# Substitutions in a nanobody modelled against a plant SKP1-like protein

The target is an SKP1-like protein from the Pentapetalae, a large group of flowering plants. The site is mostly helical, with exposed hydrophobic side chains bordered by polar ones.

Target sequence: MSTKIIELKSNDGETFKVEEKVAIQSQTIAHMVEDDCANSEIPLPNVTGKILSLVIEYCKKHNVDEANPISAEELKKWDEKFLEIDQPTLFELILGANYLNIKSLLDLTCQTVADMITGKTLDEIRAHFNIENDFTPEEEEEIRRENQWAFE

Starting nanobody: QVQLVESGGGLVQAGGSLRLSCAASGYTFNTLAYGWFRQAPGKEREGVAAMFSYGSKTLYADSVKGRFTISRDKGKNTVYLQMDSLKPEDTATYYCAAALYVGGLIGWSQWGQGTQVTVSS

A model of the two together, with the target as the first chain:
Amino acid sequence: MSTKIIELKSNDGETFKVEEKVAIQSQTIAHMVEDDCANSEIPLPNVTGKILSLVIEYCKKHNVDEANPISAEELKKWDEKFLEIDQPTLFELILGANYLNIKSLLDLTCQTVADMITGKTLDEIRAHFNIENDFTPEEEEEIRRENQWAFE
Amino acid sequence: QVQLVESGGGLVQAGGSLRLSCAASGYTFNTLAYGWFRQAPGKEREGVAAMFSYGSKTLYADSVKGRFTISRDKGKNTVYLQMDSLKPEDTATYYCAAALYVGGLIGWSQWGQGTQVTVSS
Repeated sequence: MSTKIIELKSNDGETFKVEEKVAIQSQTIAHMVEDDCANSEIPLPNVTGKILSLVIEYCKKHNVDEANPISAEELKKWDEKFLEIDQPTLFELILGANYLNIKSLLDLTCQTVADMITGKTLDEIRAHFNIENDFTPEEEEEIRRENQWAFE
Repeated sequence: QVQLVESGGGLVQAGGSLRLSCAASGYTFNTLAYGWFRQAPGKEREGVAAMFSYGSKTLYADSVKGRFTISRDKGKNTVYLQMDSLKPEDTATYYCAAALYVGGLIGWSQWGQGTQVTVSS
């Protein structure tokens, strides 16, 4: 059985060579393969190389090999570690999963957001994003400088 | 940035139904979820229902499960809250909200002006 390689190009110019069986977990890419677009490099104008790399990593892990199966529990633990990412990256990954139409990844990332916002009172949410909704612009900049990693 | 306008509130007898609408306009790219919140006089605002812009995830407060349904008309950029089997306890000002990704953070940061729902016994 031959292994067909699909070449993908991110919007910032990074090229990825991926087995077809991994790439077609994206319904967007699967459709392109069905239309014979896979004989050349497939440009993905709405995803960066950073995000595409994460997507490919997810799809490789979820491409279960019958010779080396992974348990549902082990895969769940992997998914949990995979999503230990900052919120800017999580947002971009949601957009990437949506653009590439990868339902399982979209469901996983949206569940992570649901967990972030579920059970929080309005006051707790205000405190997280706008602890001092009455901060002056100068005060906001000072807080941002002191805690840049926390406010990005 | 998304802008939200609620409508559909009013006076209804217990056991009745109302449908609230939330018209969303403007920039919606960074909107991850739409939600309905409510605030009764003298009480804190509480979450009622939410749905995500991407995927099919929905959330409901326990007090409204089975009675309220959140839905969306993508063609009209409108989010609905169908409220059935209404109780006097449901009397409140209802707010539409959007969970946005803004400034590197995700949270409920855009709100409508509110619409009054009054349920008489």

Numbering is sequential along each chain, not by an antibody scheme. All structures, and all verdicts on whether a change helps, harms or spares binding, come from computation rather than measurement.

The nanobody initially covers two stretches of the target, Gln87 to Asn98 and Leu106 to Ile117, using all three binding loops (CDR1, CDR2 and CDR3). Each mutant is made from the running best, at first the starting design, and compared with it. Substitutions are always in the binder.

## Asparagine 30 to tyrosine, lysine 57 to valine, tyrosine 101 to arginine, glycine 107 to arginine

Predicted binding is greatly reduced, and the model finds no reliable pose. In the starting design, binder Asn30 and Tyr101 lie against target Phe91, while Lys57 hydrogen-bonds to target Gln111. Valine cannot make that side-chain bond, and Arg101 would bring charge to a hydrophobic patch. Either could matter, as could the added bulk at 30 and 107.

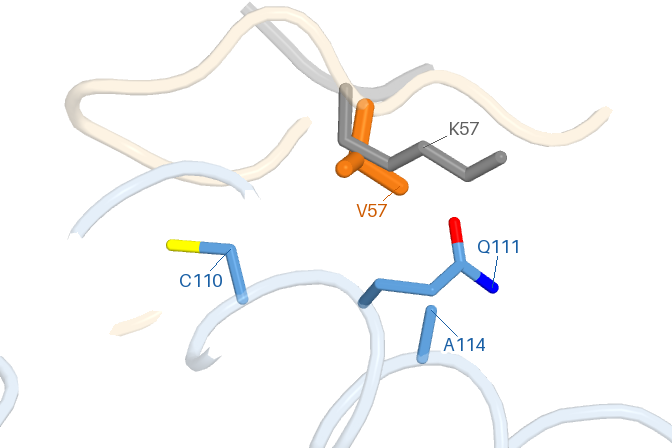
Lysine 57 to valine near target Cys110, Gln111 and Ala114, with the old side chain gray, the new one orange and target residues blue. In every panel, a dashed line is a polar contact in that particular model; some don't hold up in repeat predictions, and the text doesn't count them.

## Phenylalanine 52 to proline, glycine 104 to arginine

This pair is predicted to be severely damaging. Phe52 in CDR2 covers target Cys110, Val113 and Ala114, and Gly104 in CDR3 grazes target Gln87 and Pro88. Proline may distort the backbone, while arginine may not fit where glycine did.

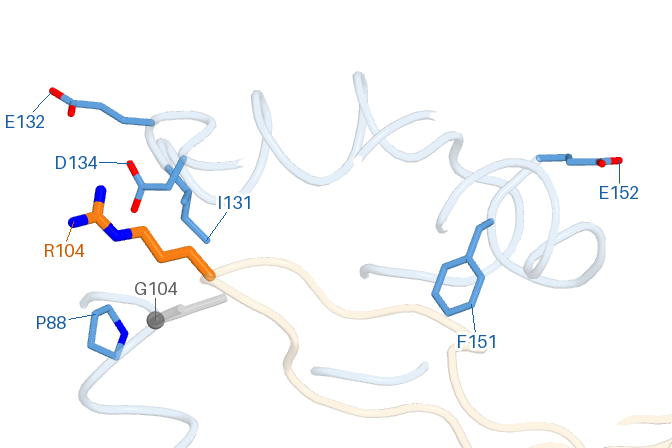
Glycine 104 to arginine, with target residues including Pro88, Glu132 and Asp134.

## Phenylalanine 29 to leucine, glycine 55 to leucine, glycine 103 to leucine, isoleucine 106 to leucine

Predicted affinity falls steeply. Binder Phe29 rests on target Phe91 and Leu95. Ile106 touches target Gln87 and Val113, and its backbone hydrogen-bonds to Gln87. Leucine keeps both positions hydrophobic but alters their shape, and replacing the glycines may deny the loops conformations they need.

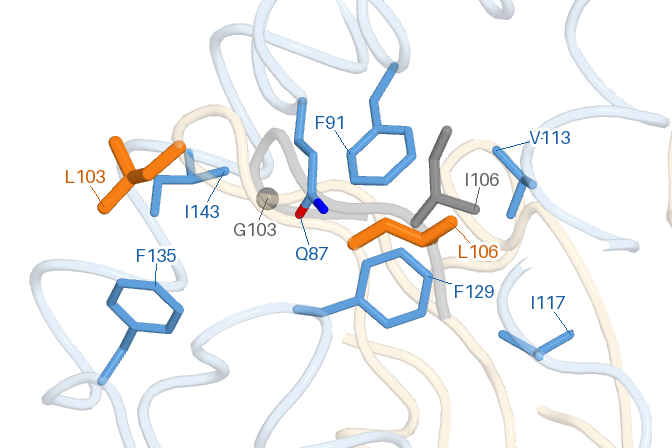
Isoleucine 106 to leucine and glycine 103 to leucine, with target residues including Gln87, Val113 and Ile117.

## Leucine 32 to aspartate, serine 56 to glycine, lysine 57 to tyrosine, isoleucine 106 to valine

By the model, this mutant is far less likely to bind. Leu32 in CDR1 sits against target Phe91 and Val113, where a carboxylate would shed water without gaining a partner. That is a plausible cause, though the mutant also replaces the lysine bonded to target Gln111 and shortens Ile106.

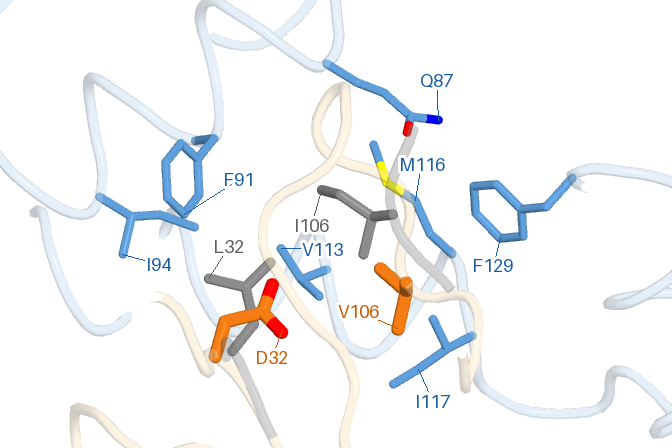
Isoleucine 106 to valine and leucine 32 to aspartate, with target residues including Gln87, Phe91 and Val113.

## Leucine 32 to lysine, glycine 103 to aspartate

These substitutions are expected to hurt badly. Binder Gly103 has no lasting contact with the target, so suspicion falls on position 32, where positive charge should suit target Phe91 and Val113 no better than negative. An effect of Asp103 on loop shape remains possible.

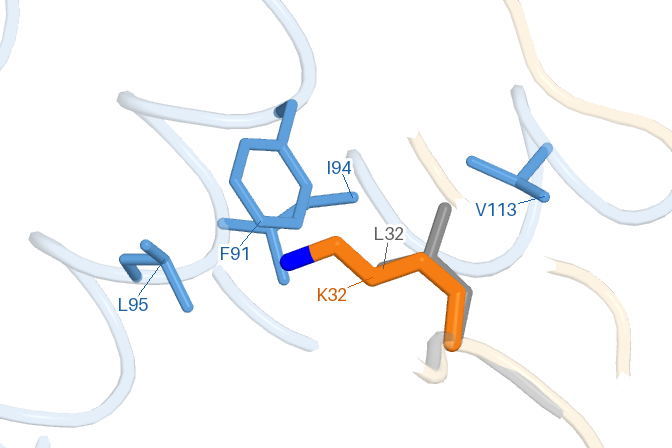
Leucine 32 to lysine near target Phe91, Ile94, Leu95 and Val113.

## Leucine 59 to histidine, tyrosine 101 to serine, leucine 105 to lysine, tryptophan 108 to phenylalanine

Predicted binding drops sharply. Binder Tyr101 covers target Pro88 and Phe91, and Trp108 lies on target Ile117. Shrinking both probably sacrifices hydrophobic packing. Binder Leu59 and Leu105 only brush the target, but their replacements may contribute.

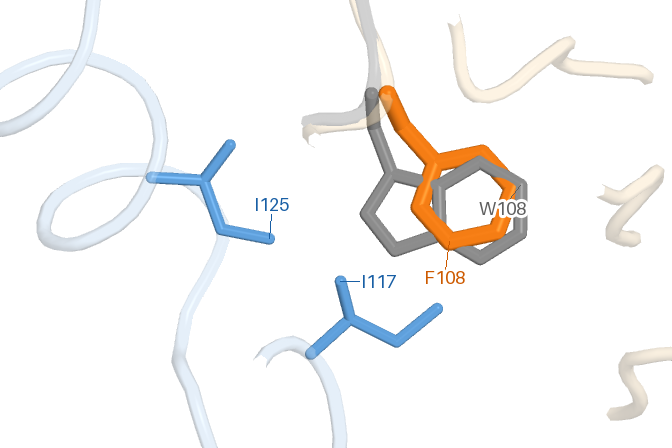
Tryptophan 108 to phenylalanine beside target Ile117 and Ile125.

## Tyrosine 34 to methionine, leucine 105 to threonine

Predicted binding is improved, and this mutant becomes the running best. Binder position 34 has no steady target contact with either side chain, and Thr105 skims target Gln87 as leucine did, so direct contacts do not explain the gain.

The pose does shift. Binder Leu59 now rests on target Ala114, and Trp108 hydrogen-bonds to the backbone of target Ile117, while Leu32 keeps Phe91 but moves off Val113. The substitutions may act indirectly, by changing how the loops sit.

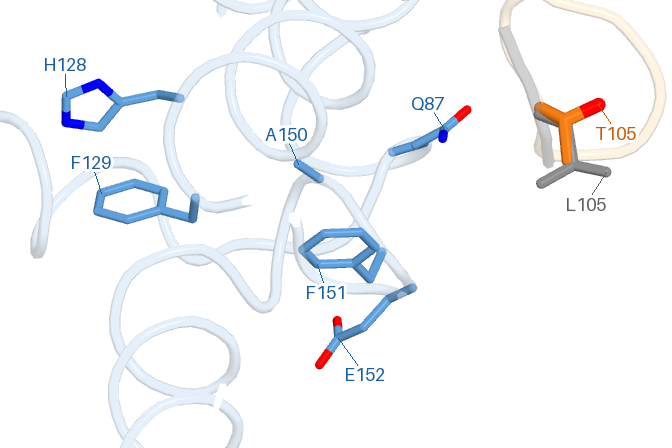
Leucine 105 to threonine, with target residues including Gln87, His128 and Phe129.

## Leucine 32 to tryptophan, tyrosine 101 to isoleucine

The model makes binding much less likely. Both binder positions meet target Phe91, and both stay hydrophobic, which suggests that shape matters too. Tryptophan may crowd the space that leucine fills, and isoleucine lacks the flat ring that tyrosine lays on target Pro88 and Phe91.

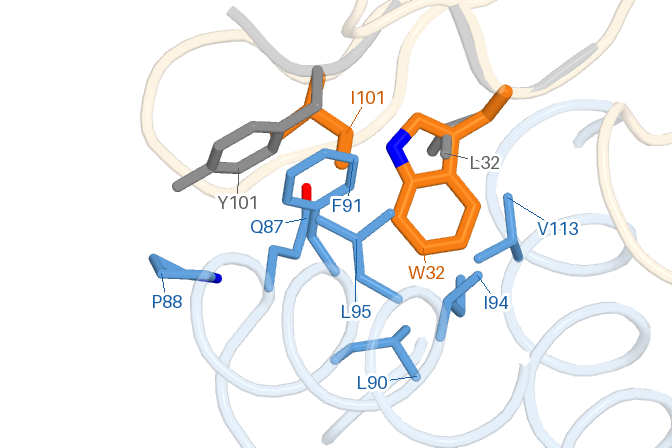
Leucine 32 to tryptophan and tyrosine 101 to isoleucine, with target residues including Pro88, Phe91 and Val113.

## Serine 56 to alanine, isoleucine 106 to threonine

A large loss of affinity is predicted. Binder Ser56 scarcely reaches target Lys103, making Ile106 the likelier source. Threonine could in principle keep the backbone bond to target Gln87, but its smaller, polar side chain may fill the space by Val113 poorly.

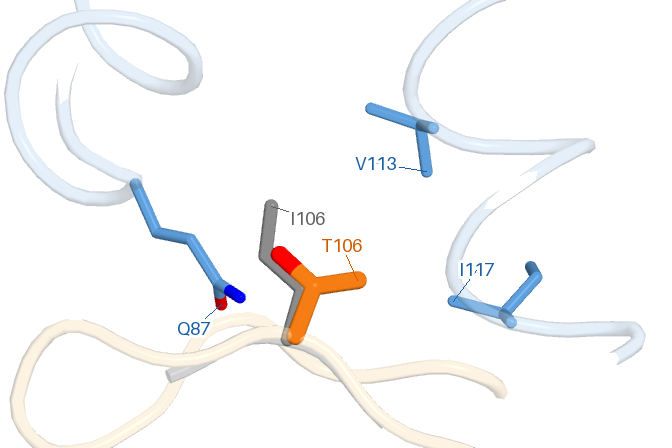
Isoleucine 106 to threonine near target Gln87, Val113 and Ile117.

## Lysine 57 to arginine, valine 102 to serine

Predicted binding is essentially unchanged, and the running best stays as it is. Binder Arg57 preserves the hydrogen bond and packing with target Gln111, though not lysine's contact with Cys110. Either long hydrogen-bond donor seems to serve. Binder position 102 makes no steady contact before or after.

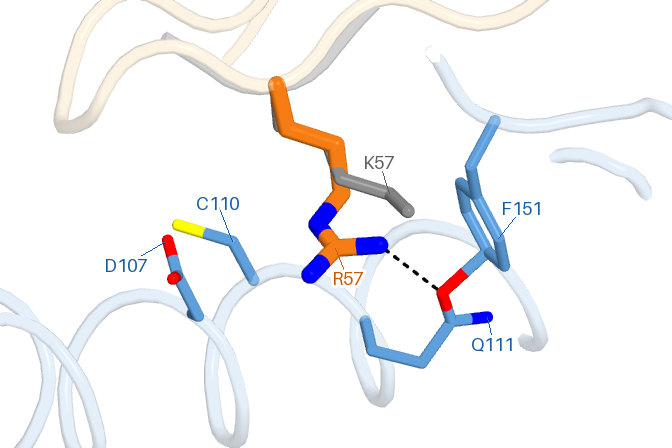
Lysine 57 to arginine near target Asp107, Cys110 and Gln111.

## Phenylalanine 29 to leucine, asparagine 30 to valine, tyrosine 101 to methionine, isoleucine 106 to valine

The combination is predicted to be highly damaging. Binder Phe29, Asn30 and Tyr101 all border target Phe91, so much of its surroundings changes at once. Flexible methionine may replace the tyrosine ring poorly, and Val106 offers target Val113 less surface, but these effects cannot be separated.

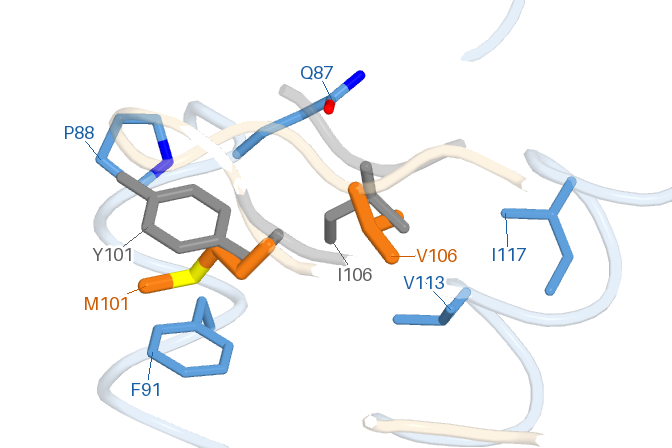
Isoleucine 106 to valine and tyrosine 101 to methionine, with target residues including Pro88, Phe91 and Val113.

## Leucine 32 to tryptophan, leucine 59 to aspartate, glycine 104 to leucine, tryptophan 108 to leucine

Here predicted affinity falls a long way. Leucine cannot supply the ring NH with which binder Trp108 probably bonds to the backbone of target Ile117. Asp59 would put charge against target Ala114, and the larger residues at 32 and 104 may crowd the interface.

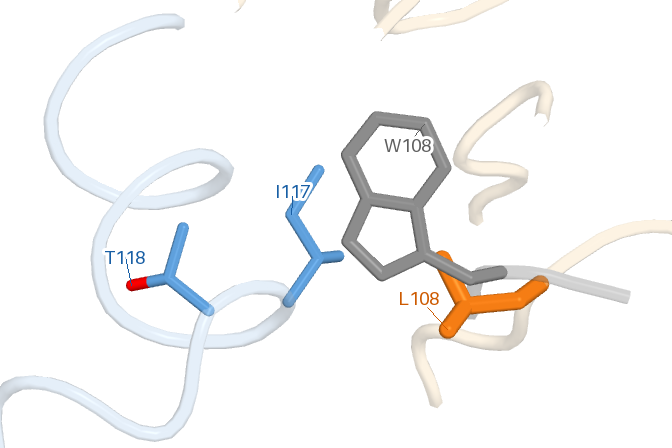
Tryptophan 108 to leucine beside target Ile117 and Thr118.

## Phenylalanine 29 to serine, phenylalanine 52 to leucine, lysine 57 to arginine, valine 102 to serine

This set is predicted to be advantageous, and all of it is carried into the new running best. Arg57 and Ser102 were neutral as a pair, which points to position 29, position 52 or their interplay with that pair.

Direct packing does not account for the gain. Binder Ser29 only grazes target Phe91 and Leu95, and Leu52 keeps Cys110 while giving up Val113 and Ala114. Arg57 holds the bond to target Gln111. As the pose shifts, binder Ile106 leaves Val113 and its backbone bonds to target Lys120 as well as Gln87, while Leu32 regains Val113. Smaller side chains may let the nanobody settle more favorably.

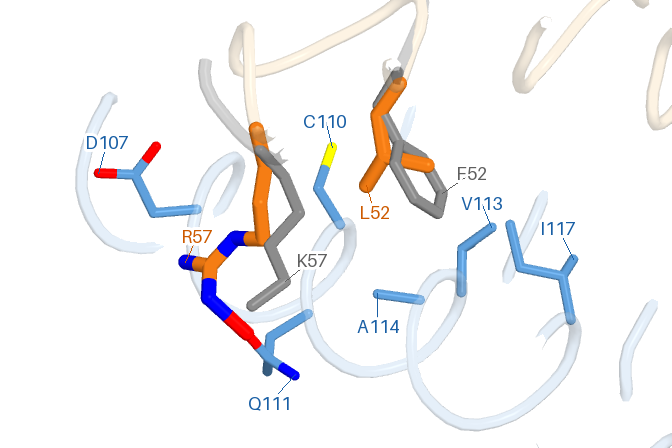
Phenylalanine 52 to leucine and lysine 57 to arginine, with target residues including Cys110, Gln111 and Val113.

## Leucine 32 to isoleucine, alanine 50 to lysine, tyrosine 54 to aspartate, isoleucine 106 to valine

Binding is expected to suffer greatly. Tyr54 in CDR2 lies across target Ile94, Leu95 and Asn98, a largely nonpolar surface ill suited to a short, charged aspartate. Lys50 adds bulk and charge at a position with no steady contact, and the subtler changes at 32 and 106 may also disturb the fit.

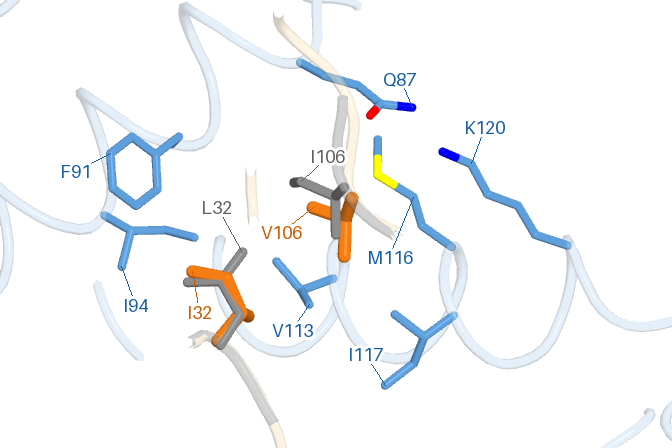
Isoleucine 106 to valine and leucine 32 to isoleucine, with target residues including Gln87, Phe91 and Lys120.

## Tyrosine 54 to valine, glycine 55 to tyrosine

Predicted binding is strongly reduced. The aromatic ring effectively moves one place along CDR2. Valine is probably too short to span target Ile94, Leu95 and Asn98, and binder Gly55, which lightly touches target Leu106 and Cys110, may leave no room for a ring.

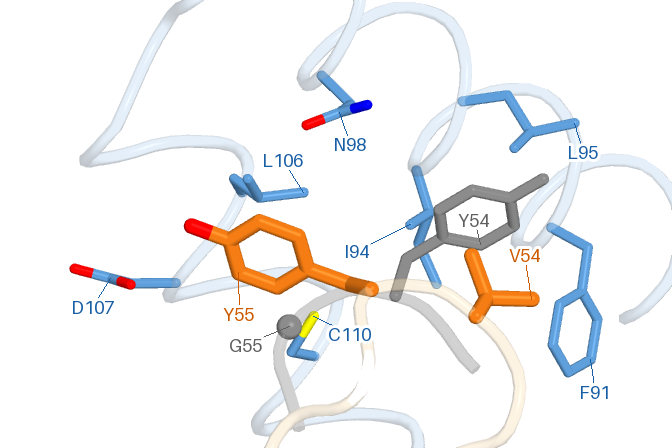
Tyrosine 54 to valine and glycine 55 to tyrosine, with target residues including Ile94, Leu95, Asn98 and Leu106.

## Tyrosine 101 to threonine, glycine 104 to arginine

The model rates this mutant much less likely to bind. Threonine removes the ring from target Pro88 and Phe91, and arginine introduces a long, charged side chain beside target Gln87 and Pro88. Either could unseat CDR3.

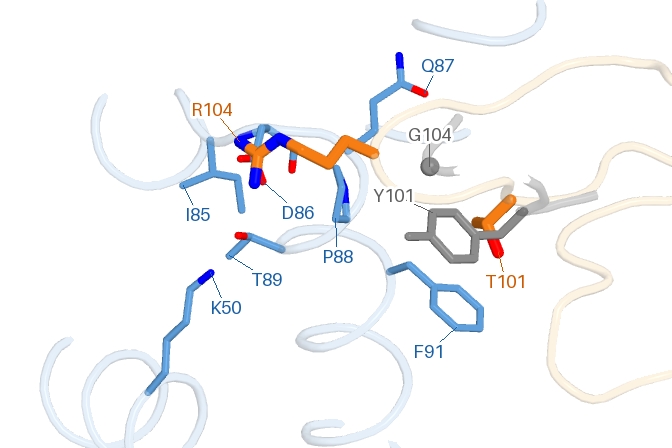
Glycine 104 to arginine and tyrosine 101 to threonine, with target residues including Gln87, Pro88 and Phe91.

## The final design

The best design overall carries Ser29, Met34, Leu52, Arg57, Ser102 and Thr105. Its predicted binding is far better than that of the starting nanobody, and its interface is modelled with confidence.

Final sequence: QVQLVESGGGLVQAGGSLRLSCAASGYTSNTLAMGWFRQAPGKEREGVAAMLSYGSRTLYADSVKGRFTISRDKGKNTVYLQMDSLKPEDTATYYCAAALYSGGTIGWSQWGQGTQVTVSS

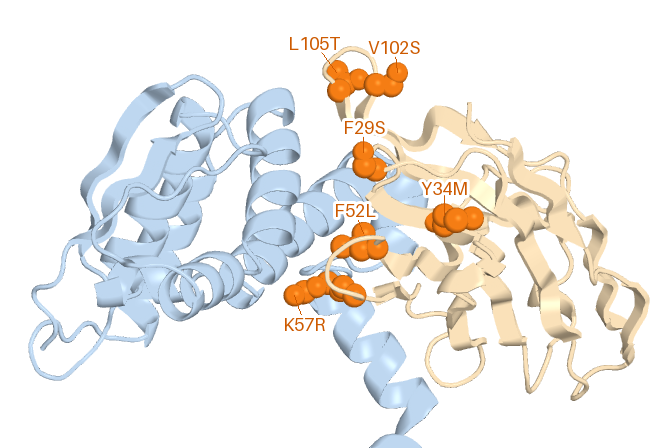
The final complex, with the target pale blue, the binder pale orange and side chains that differ from the start as orange spheres.

## What the target wants from a binder

The predictions favor closely fitted hydrophobic cover: binder Leu32 on target Phe91 and Val113, Tyr101 on Pro88 and Phe91, and Tyr54 across Ile94, Leu95 and Asn98. Binder Leu52 meets target Cys110, Leu59 lies on Ala114, Ile117 and Thr118, and framework Phe37 reaches Thr121 and Ile125.

The favored hydrogen bonds come from lysine or arginine at binder position 57 to target Gln111, from the backbone of binder Ile106 to Gln87 and Lys120, and from Trp108 to the backbone of Ile117, on which it also packs. Large rings are dispensable at binder positions 29 and 52, where serine and leucine together suffice.

The predictions argue against charge on the hydrophobic patches, loss of the rings at binder positions 54, 101 and 108, even conservative changes to Leu32 or Ile106, and bulk in place of the loop glycines. Every mutant combined substitutions, however, and none of those with large predicted losses gave a reliable pose, so these cautions are inferences from recurring patterns.